The target is an N-acetyltransferase domain-containing protein.

Target sequence: MKTYEFKHNIPTLEEYKYLCDSVGWSNYMNFEVAETSLKNSIHCITVKDNEQIIGMGRIVGDGSIYFYIQDIVVHPEYQKHGIGKEIMHRLVAYLHENAPDKAFVGLFASQDKESFYEKFDFKDYSPNMTGMFTVISK

Starting nanobody, numbered sequentially along the chain: QVQLQESGGGLVQAGGSLRLSCAASGNTSSIGSMGWYRQAPGKEREFVAGIGEVYFELADSVKGRFTISRDNAKNTVYLQMNSLKPEDTAVYYCAATDYVYFKTYWGQGTQVTVSS

Modelled complex:
């Protein structure tokens, strides 16, 4: 199995757009504010094959009580090679080392990906709690 | 439990090379990555390199001079250190990260001394 370089850093805006485009997210993302959003990450992992970004993942939140895992992206040509799993391991390891006791860590799982995140102790609390979201439209 | 045994340290002239080894034994089935940290006298321990199934990482200070590799059959990782500098003088510690319990195991360390 090939190894890839992981780093604790944020992608450039162009790298972020590239990854979002590769998985069909571009029409849903506000790239005008993305540079600020990335800089405000609690922690961010990038993955490269030589000079080419092929994946990322990050934690956003207040750094104390509420943390959210966001932007878990692996370029389609590199999926199913264990890269997403390794990104998650590194993000969860960061939380175990740095998050305060009782920190709440959330995420939204895409359809049929629940079992992937359950391997990292994320649980579906339905029907007692239901995840909900909205998108602000202006 | 996991035990880590480092070897390969020693005294070397600047510009020279050393190869460190770290063998893991015990209950290693949940170890997902292994790596190297170093600590110079009076300094904090710092990350040097890490490797896993699809993962590798090198600290910027050693990129281009050090490489990390592993032998899965032997549960052993290697740190090849080339173009050594006096600033590389430190105790080098092997570390292994458990991906089920998120616990880090440490070796006892091996001294690397690079003379001018």
């Amino acid at each position: 199995m090939k190894t890839y370089e992981f780093k604790h850093n944020i992608p450039t805006l162009e790298e972020y757009k590239y990854l979002c485009d590769s998985v069909g997210w571009s029409n849903y993302m506000n790239f005008e504010v993305a540079e600020t959003s990335l800089k405000n990450s609690i922690h961010c992992i990038t993955v490269k094959d030589n000079e080419q970004i092929i994946g990322m993942g990050r934690i956003v939140g207040d750094g104390s009580i509420y943390f959210y895992i966001q932007d878990i992206v692996v370029h389609p040509e590199y999926q199913k090679h264990g890269i997403g799993k390794e990104i998650m391991h590194r993000l969860v390891a960061y939380l175990h080392e740095n998050a305060p006791d009782k920190a709440f860590v959330g995420l939204f799982a895409s359809q049929d990906k629940e079992s992937f995140y359950e391997k990292f102790d994320f649980k579906d609390y339905s029907p007692n709690m239901t995840g909900m979201f909205t998108v602000i439209s202006k | 439990q996991v035990q880590l045994q480092e070897s390969g340290g020693g005294l070397v002239q600047a510009g020279g090379s050393l190869r460190l080894s770290c063998a893991a034994s015990g209950n290693t089935s949940s170890i997902g990555s292994m790596g190297w940290y170093r600590q110079a006298p009076g300094k904090e321990r710092e990350f040097v390199a890490g490797i896993g199934e699809v993962y590798f990482e090198l600290a910027d200070s050693v990129k281009g001079r050090f490489t990390i590799s592993r032998d899965n059959a032997k549960n052993t990782v290697y740190l090849q250190m080339n173009s050594l500098k006096p600033e590389d003088t430190a105790v080098y510690y092997c570390a292994a990260t458990d991906y089920v319990y998120f616990k880090t195991y440490w070796g006892q360390g091996t001294q690397v001394t690079v003379s001018s």

All structures and outcomes here are computed predictions, and none has been tested experimentally.

## Variant 1: position 57

Glu57Met replaces an acidic residue in the binder's CDR2 that only grazes target Phe6. The variant is predicted to bind much more weakly than the starting design, which remains the parent. No reliable binding pose emerges, and the glutamate's faint contact does not explain so large a loss.

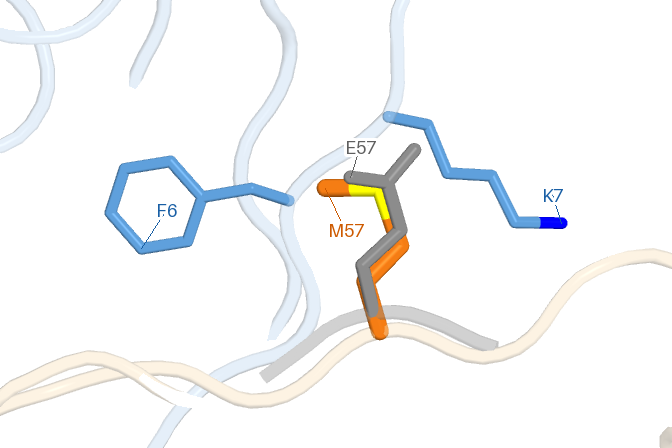
Glu57Met is overlaid on the parent's pose near target Phe6 and Lys7, with the old side chain gray, the new one orange and target residues blue. The close-ups each come from a single predicted structure, whose polar contacts are dashed; the text counts only contacts that most of the models share.

## Variant 2: positions 55, 56 and 99

Tyr55Leu and Phe56Tyr alter CDR2, and Tyr99Leu alters CDR3. Tyr55 packs against target Phe6, Glu86 and Arg90. Phe56 lies along the target strand at Thr3, Tyr4 and Glu5, forming backbone hydrogen bonds with Tyr4 and Phe6. Tyr99 hydrogen-bonds to target Glu86 and Arg90 and packs against Glu86 and His89.

Predicted binding is improved, and this variant becomes the parent. Leu55 nestles between strands and helix, against target Tyr4, Phe6, Val47, Ile83 and Glu86. Binder Leu55 and Glu53 gain backbone hydrogen bonds to Glu86, and binder Val54 reaches target Gly82. Tyr56 keeps the strand contacts, while Leu99 retains only His89. Leucine's fit in the largely hydrophobic pocket is a plausible cause, though the three mutations are not separated here.

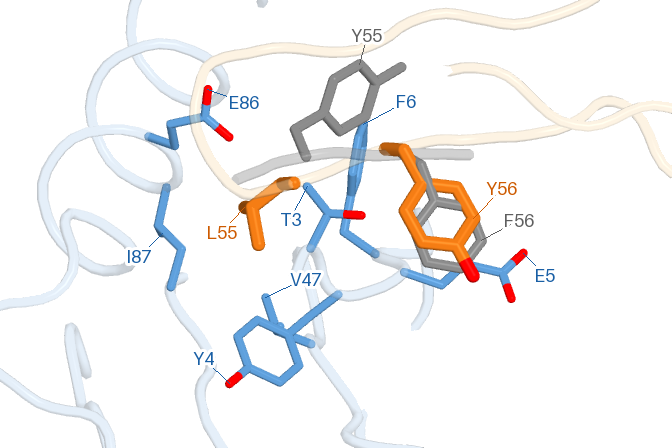
Tyr55Leu and Phe56Tyr are shown with target Tyr4, Phe6, Val47 and Glu86.

## Variant 3: positions 51, 56 and 57

Ile51Tyr, Tyr56Leu and Glu57Leu all fall in CDR2. Ile51 lightly touches target Thr3 and Arg90, Tyr56 pairs with the target strand, and in this parent Glu57 packs against target Phe6 and hydrogen-bonds to His8.

Predicted affinity is far lower, so the parent stays. The variant has no dependable pose. This is the second hydrophobic replacement of Glu57 to accompany a large loss, suggesting its polar group matters, but either other mutation could contribute.

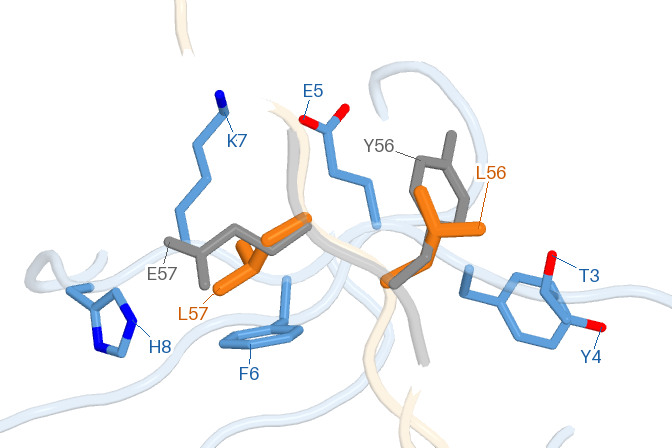
Glu57Leu and Tyr56Leu are overlaid on the parent's pose beside target Thr3 through His8.

## Variant 4: positions 52 and 99

Gly52Leu adds a side chain in CDR2 where glycine just brushes target Glu86 and Arg90. Leu99Lys puts a positive charge in place of the leucine resting on target His89.

The pair is predicted to destabilize the complex and is dropped. Leu52 packs against target Glu86 and His89, and binder Leu55 gains a backbone hydrogen bond to Arg90, but Lys99 hardly reaches His89. Lost packing at 99 or strain from replacing a flexible glycine may outweigh the added contacts.

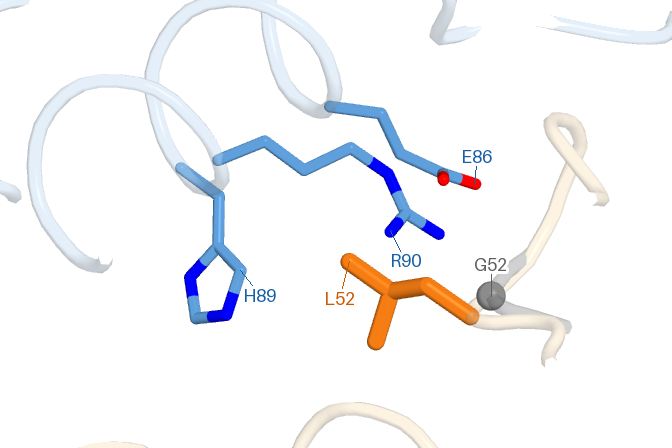
Gly52Leu is shown with target Glu86, His89 and Arg90.

## Variant 5: positions 54, 55 and 56

Val54Ile, Leu55Tyr and Tyr56Phe change the middle of CDR2. Val54 packs against target Gly82, Ile83 and Glu86 and shares a backbone hydrogen bond with Tyr4. Leu55 occupies the pocket, and Tyr56 follows the strand.

Predicted affinity decreases sharply, and the parent is kept. Ile54 and binder Glu53 pick up target Met1, and Phe56 preserves the strand contacts. Tyr55, however, touches only target Phe6, Glu86 and Arg90, and the backbone hydrogen bonds from binder positions 53 and 55 to Glu86 disappear. Vacating the pocket is the likeliest cause.

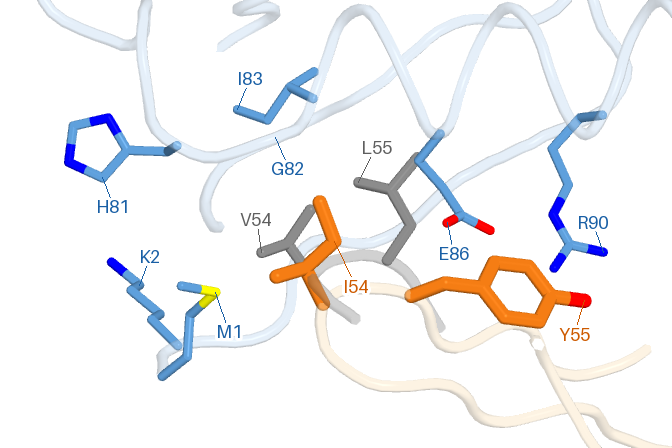
Val54Ile and Leu55Tyr are shown with target Met1, Gly82, Ile83, Glu86 and Arg90.

## Variant 6: position 55

Leu55Pro replaces the residue that packs against target Tyr4, Phe6, Val47 and Ile83 and makes a backbone hydrogen bond to Glu86. Predicted binding is greatly reduced, and the mutation is discarded. No pose can be assigned with confidence. Proline is shorter, lacks a backbone NH and restricts the chain, so it probably disrupts both pocket packing and nearby hydrogen bonds.

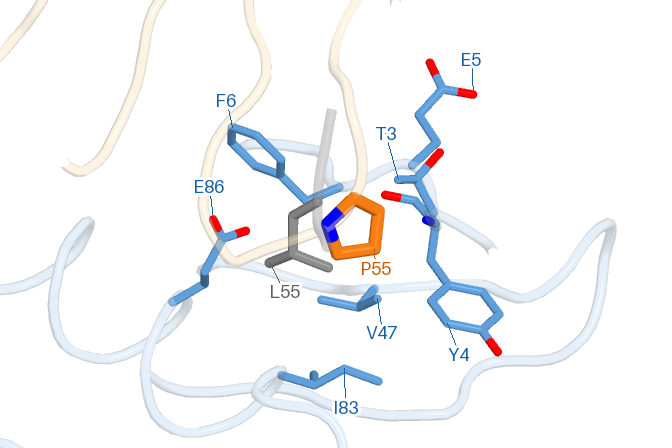
Leu55Pro is overlaid on the parent's pose among target Tyr4, Phe6, Val47, Ile83 and Glu86.

## Variant 7: positions 56, 99 and 102

Tyr56Phe is combined with Leu99Glu and Phe102Thr in CDR3. Tyr56 lies on the target strand, Leu99 touches target His89, and Phe102 covers Val92, Ala93 and His96 on the target helix.

Predicted binding is essentially unchanged, and the parent stays. Phe56 keeps its contacts, Glu99 forms a salt bridge with target Lys85, and Thr102 has no persistent contact. Binder Glu53 also sits near the like-charged target Glu86. The salt bridge may offset the lost helix packing, or that packing may contribute little in this parent.

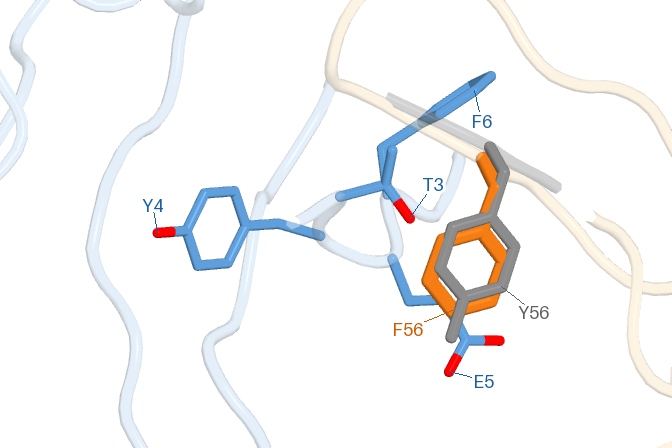
Tyr56Phe is shown with target Thr3, Tyr4, Glu5 and Phe6.

## Variant 8: position 56

Tyr56Phe alone removes the hydroxyl from the ring lying along target Thr3, Tyr4 and Glu5. Predicted affinity is about the same, and Tyr56 is retained. Phenylalanine makes the same packing contacts and backbone hydrogen bonds, so the hydroxyl appears dispensable.

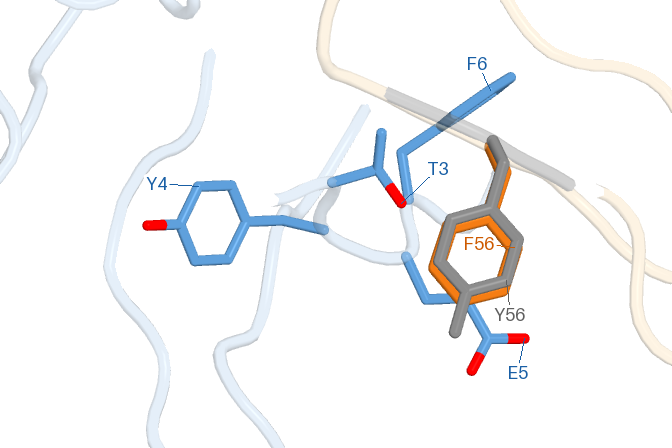
Tyr56Phe is shown along the target segment from Thr3 to Phe6.

## Variant 9: position 55

Leu55Glu substitutes an acid for the leucine lodged among target Tyr4, Phe6, Val47, Ile83 and Glu86. The mutation is predicted to strongly destabilize the complex and is not kept. The variant adopts no reliable pose. Burying a carboxylate among hydrophobic side chains, next to another acid, is probably too costly.

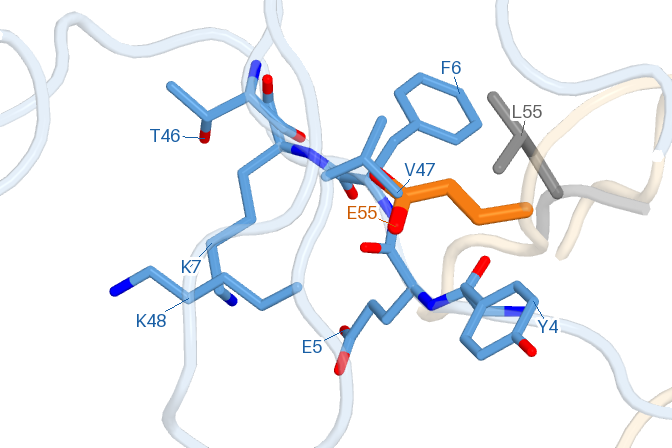
Leu55Glu is overlaid on the parent's pose near target Tyr4, Phe6 and Val47.

## Variant 10: positions 32, 54 and 102

This variant carries Gly32Phe, Val54Leu and Phe102Ser. Gly32, in CDR1, has no lasting target contact. Val54 sits against target Gly82, Ile83 and Glu86, and Phe102 against Val92, Ala93 and His96.

It is predicted to bind far more weakly, leaving the parent in place. With no trustworthy pose, the cause is uncertain. Variant 7 tolerated a small polar residue at 102, which casts some suspicion on the added bulk at 32 or 54.

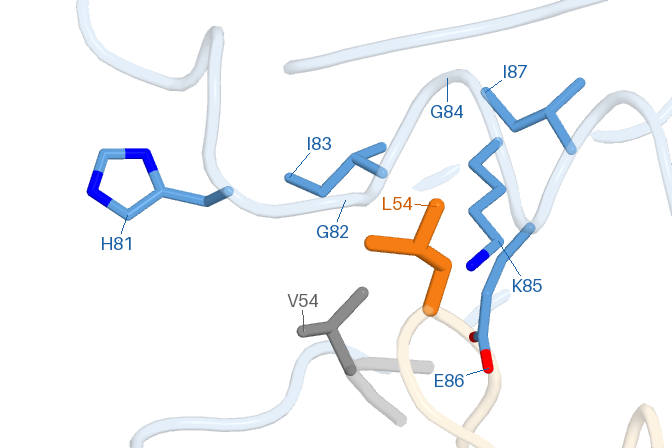
Val54Leu is overlaid on the parent's pose beside target His81 through Ile87.

## Variant 11: positions 99 and 102

Leu99Tyr and Phe102Tyr place two tyrosines in CDR3, where Leu99 contacts target His89 and Phe102 contacts Val92, Ala93 and His96.

Predicted affinity increases substantially, making this the new parent. Tyr99 packs against His89, while Tyr102 keeps the phenylalanine's contacts and adds a hydrogen bond to His89. Engaging that histidine with both a ring and a hydroxyl may explain the gain, though neither mutation is tested alone.

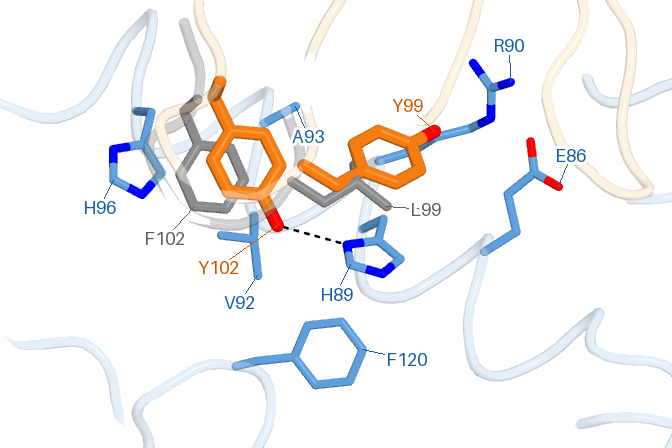
Phe102Tyr and Leu99Tyr are shown with target Glu86, His89, Val92, Ala93 and His96.

## Variant 12: positions 52 and 102

Gly52Ala adds a methyl group where glycine skims target Glu86 and Arg90. Tyr102Phe removes the hydroxyl that bonds to target His89.

Predicted binding is much reduced, and both mutations are dropped. Ala52 makes the same faint contacts, and Phe102 keeps its helix packing without the hydrogen bond. That missing bond probably matters, and the loop may also need glycine's flexibility.

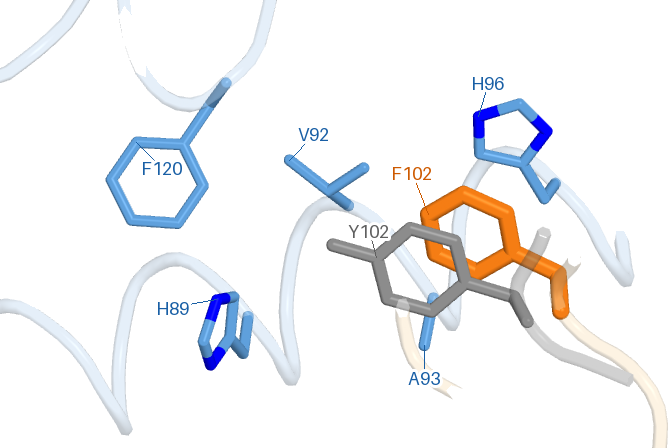
Tyr102Phe is shown with target His89, Val92, Ala93, His96 and Phe120.

## Variant 13: positions 33 and 102

Ser33Trp enlarges a CDR1 residue that scarcely touches target Arg90, and Tyr102Phe again removes the hydroxyl bonded to target His89.

Predicted affinity is lower, so the parent stands. Trp33 gains packing against target Phe6 and Arg90, but the His89 hydrogen bond is gone and binder Glu53 lies close to the like-charged target Glu86. Two losses sharing Tyr102Phe suggest that the hydroxyl helps, although each includes a second mutation.

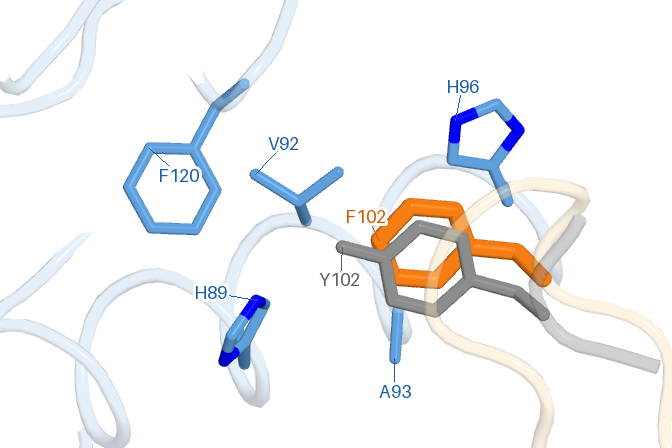
Tyr102Phe is shown near target His89, Val92, Ala93 and His96.

## Variant 14: position 99

Tyr99Trp enlarges the CDR3 ring that rests on target His89. This variant is predicted to bind more tightly and becomes the parent. Trp99 packs against both Glu86 and His89, which lie about one turn apart on the target helix. The broader indole probably covers that surface more fully.

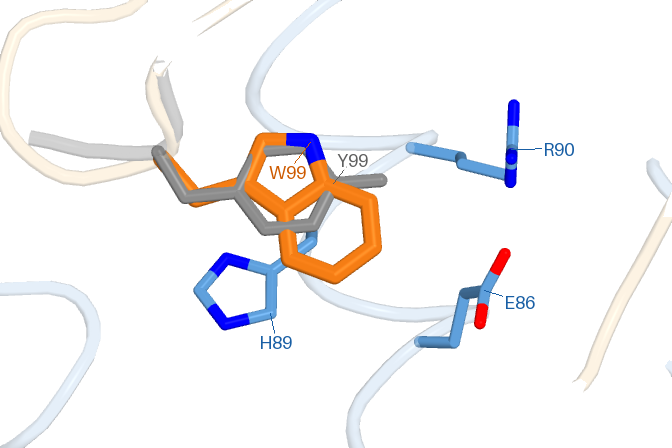
Tyr99Trp is shown with target Glu86, His89 and Arg90.

## Variant 15: positions 55, 56 and 97

Leu55Tyr and Tyr56Phe are joined by Thr97Leu in CDR3. Leu55 fills the pocket and Tyr56 lines the target strand, while Thr97 makes no consistent contact.

Predicted affinity decreases, and the parent is retained. Phe56 keeps its contacts, Leu97 grazes target Arg90 and Ala93, and binder Ser33 gains a hydrogen bond to Arg90. Tyr55 loses target Tyr4, Val47 and Ile83. Binder Glu53 gives up its salt bridge with target Lys85 and its backbone hydrogen bond to Glu86, and binder Val54 leaves Gly82. The tyrosine probably unseats this part of the loop.

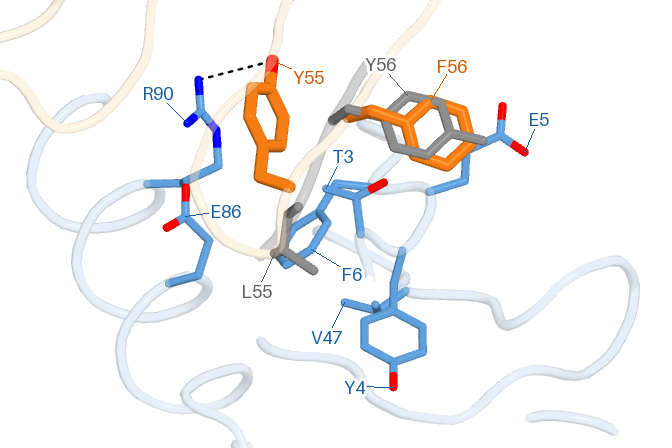
Leu55Tyr and Tyr56Phe are shown with target Tyr4, Phe6, Val47, Glu86 and Arg90.

## Variant 16: positions 56, 97 and 99

Tyr56Phe and Thr97Leu now accompany Trp99Tyr. In the parent, Tyr56 pairs with the target strand, Thr97 has no stable contact, and Trp99 covers target Glu86 and His89.

The combination is predicted to bind more weakly and is set aside. Phe56 matches the tyrosine's contacts, and Leu97 only brushes target Ala93. Tyr99 keeps His89 but trades packing on Glu86 for a hydrogen bond, apparently a poor exchange.

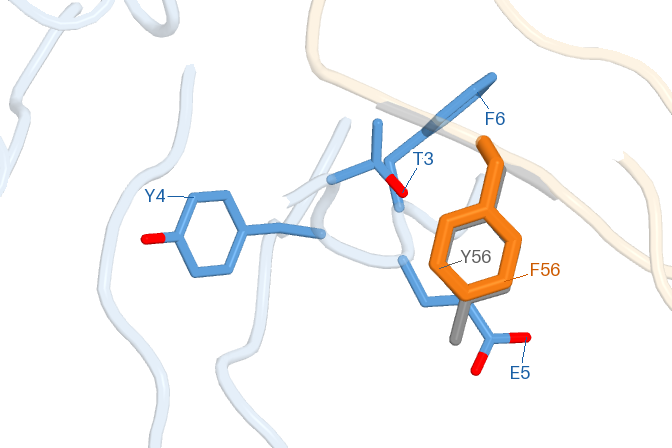
Tyr56Phe is shown beside target Thr3 through Phe6.

## Variant 17: positions 56 and 97

Tyr56Phe and Thr97Leu are tested without a third mutation, replacing the ring on the target strand and a threonine with no regular contact.

Predicted binding is effectively unchanged, and the parent stays. The strand contacts persist, and Leu97 again just reaches target Ala93. Since this pair is neutral, the losses in variants 15 and 16 point to Leu55Tyr and Trp99Tyr, respectively.

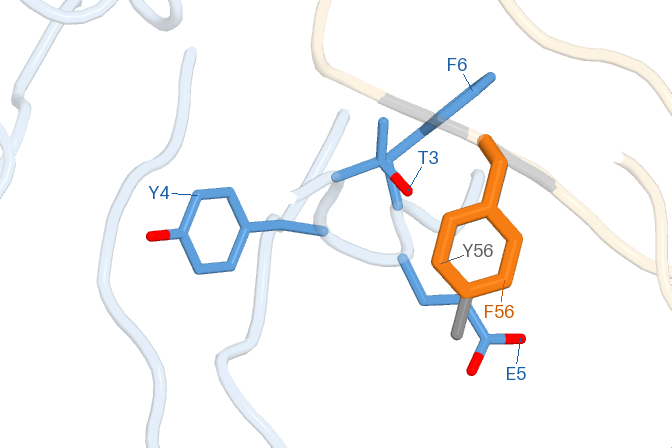
Tyr56Phe is shown against target Thr3, Tyr4, Glu5 and Phe6.

## Variant 18: position 55

Leu55Tyr is made alone, replacing the leucine that contacts target Tyr4, Phe6, Val47, Ile83 and Glu86. Predicted affinity is much lower, and Leu55 is kept.

Tyr55 packs against target Phe6, Glu86 and Arg90 and hydrogen-bonds to Arg90, while binder Trp99 gains Arg90 and Ala93. Yet the deeper pocket contacts vanish, along with binder Glu53's bonds to Lys85 and Glu86 and binder Val54's contact with Gly82. Tyrosine seems too large for the pocket, which supports Tyr55Leu as a source of the gain in variant 2.

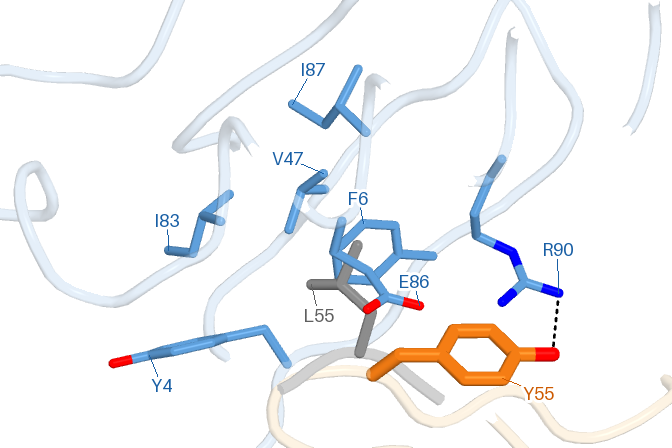
Leu55Tyr is shown with target Tyr4, Phe6, Val47, Ile83, Glu86 and Arg90.

## What the predictions favor

The best design is variant 14, which carries Tyr55Leu, Phe56Tyr, Tyr99Trp and Phe102Tyr relative to the start. Its interface is modelled with confidence, and its predicted affinity is far higher than the starting nanobody's.

Final sequence: QVQLQESGGGLVQAGGSLRLSCAASGNTSSIGSMGWYRQAPGKEREFVAGIGEVLYELADSVKGRFTISRDNAKNTVYLQMNSLKPEDTAVYYCAATDWVYYKTYWGQGTQVTVSS

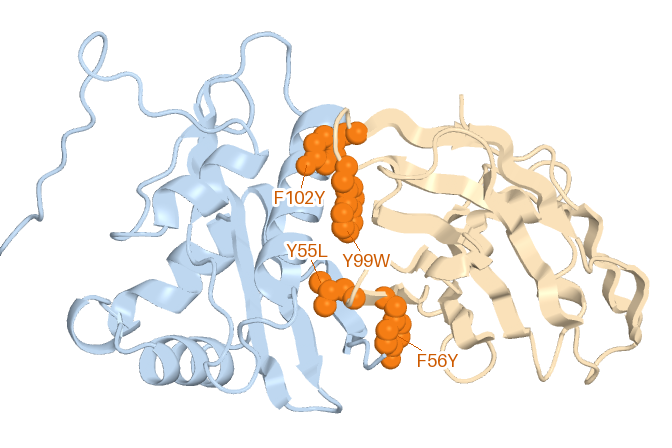
The final complex is shown with the target pale blue, the binder pale orange and side chains that differ from the start as orange spheres.

The predictions favor a CDR2 that pairs backbone to backbone with target Tyr4 and Phe6 through binder positions 54 and 56, with either tyrosine or phenylalanine at 56. Position 55 needs a medium-sized aliphatic side chain, here leucine, for the pocket around target Phe6, Val47 and Ile83. Binder Glu53 meets target Lys85, Glu57 meets His8, and framework Lys63 forms a salt bridge with Glu5.

On the target helix, they favor tryptophan at binder position 99 across Glu86 and His89. They also favor tyrosine at 102, covering Val92, Ala93 and His96 while bonding to His89, though its contribution is never isolated.

The changes to avoid are tyrosine, proline or glutamate at 55 and a hydrophobic replacement for Glu57. Enlarging Gly52 or Val54 is also suspect, on the evidence of combined mutations only. Extra contacts with target Arg90 do not make up for leaving the pocket.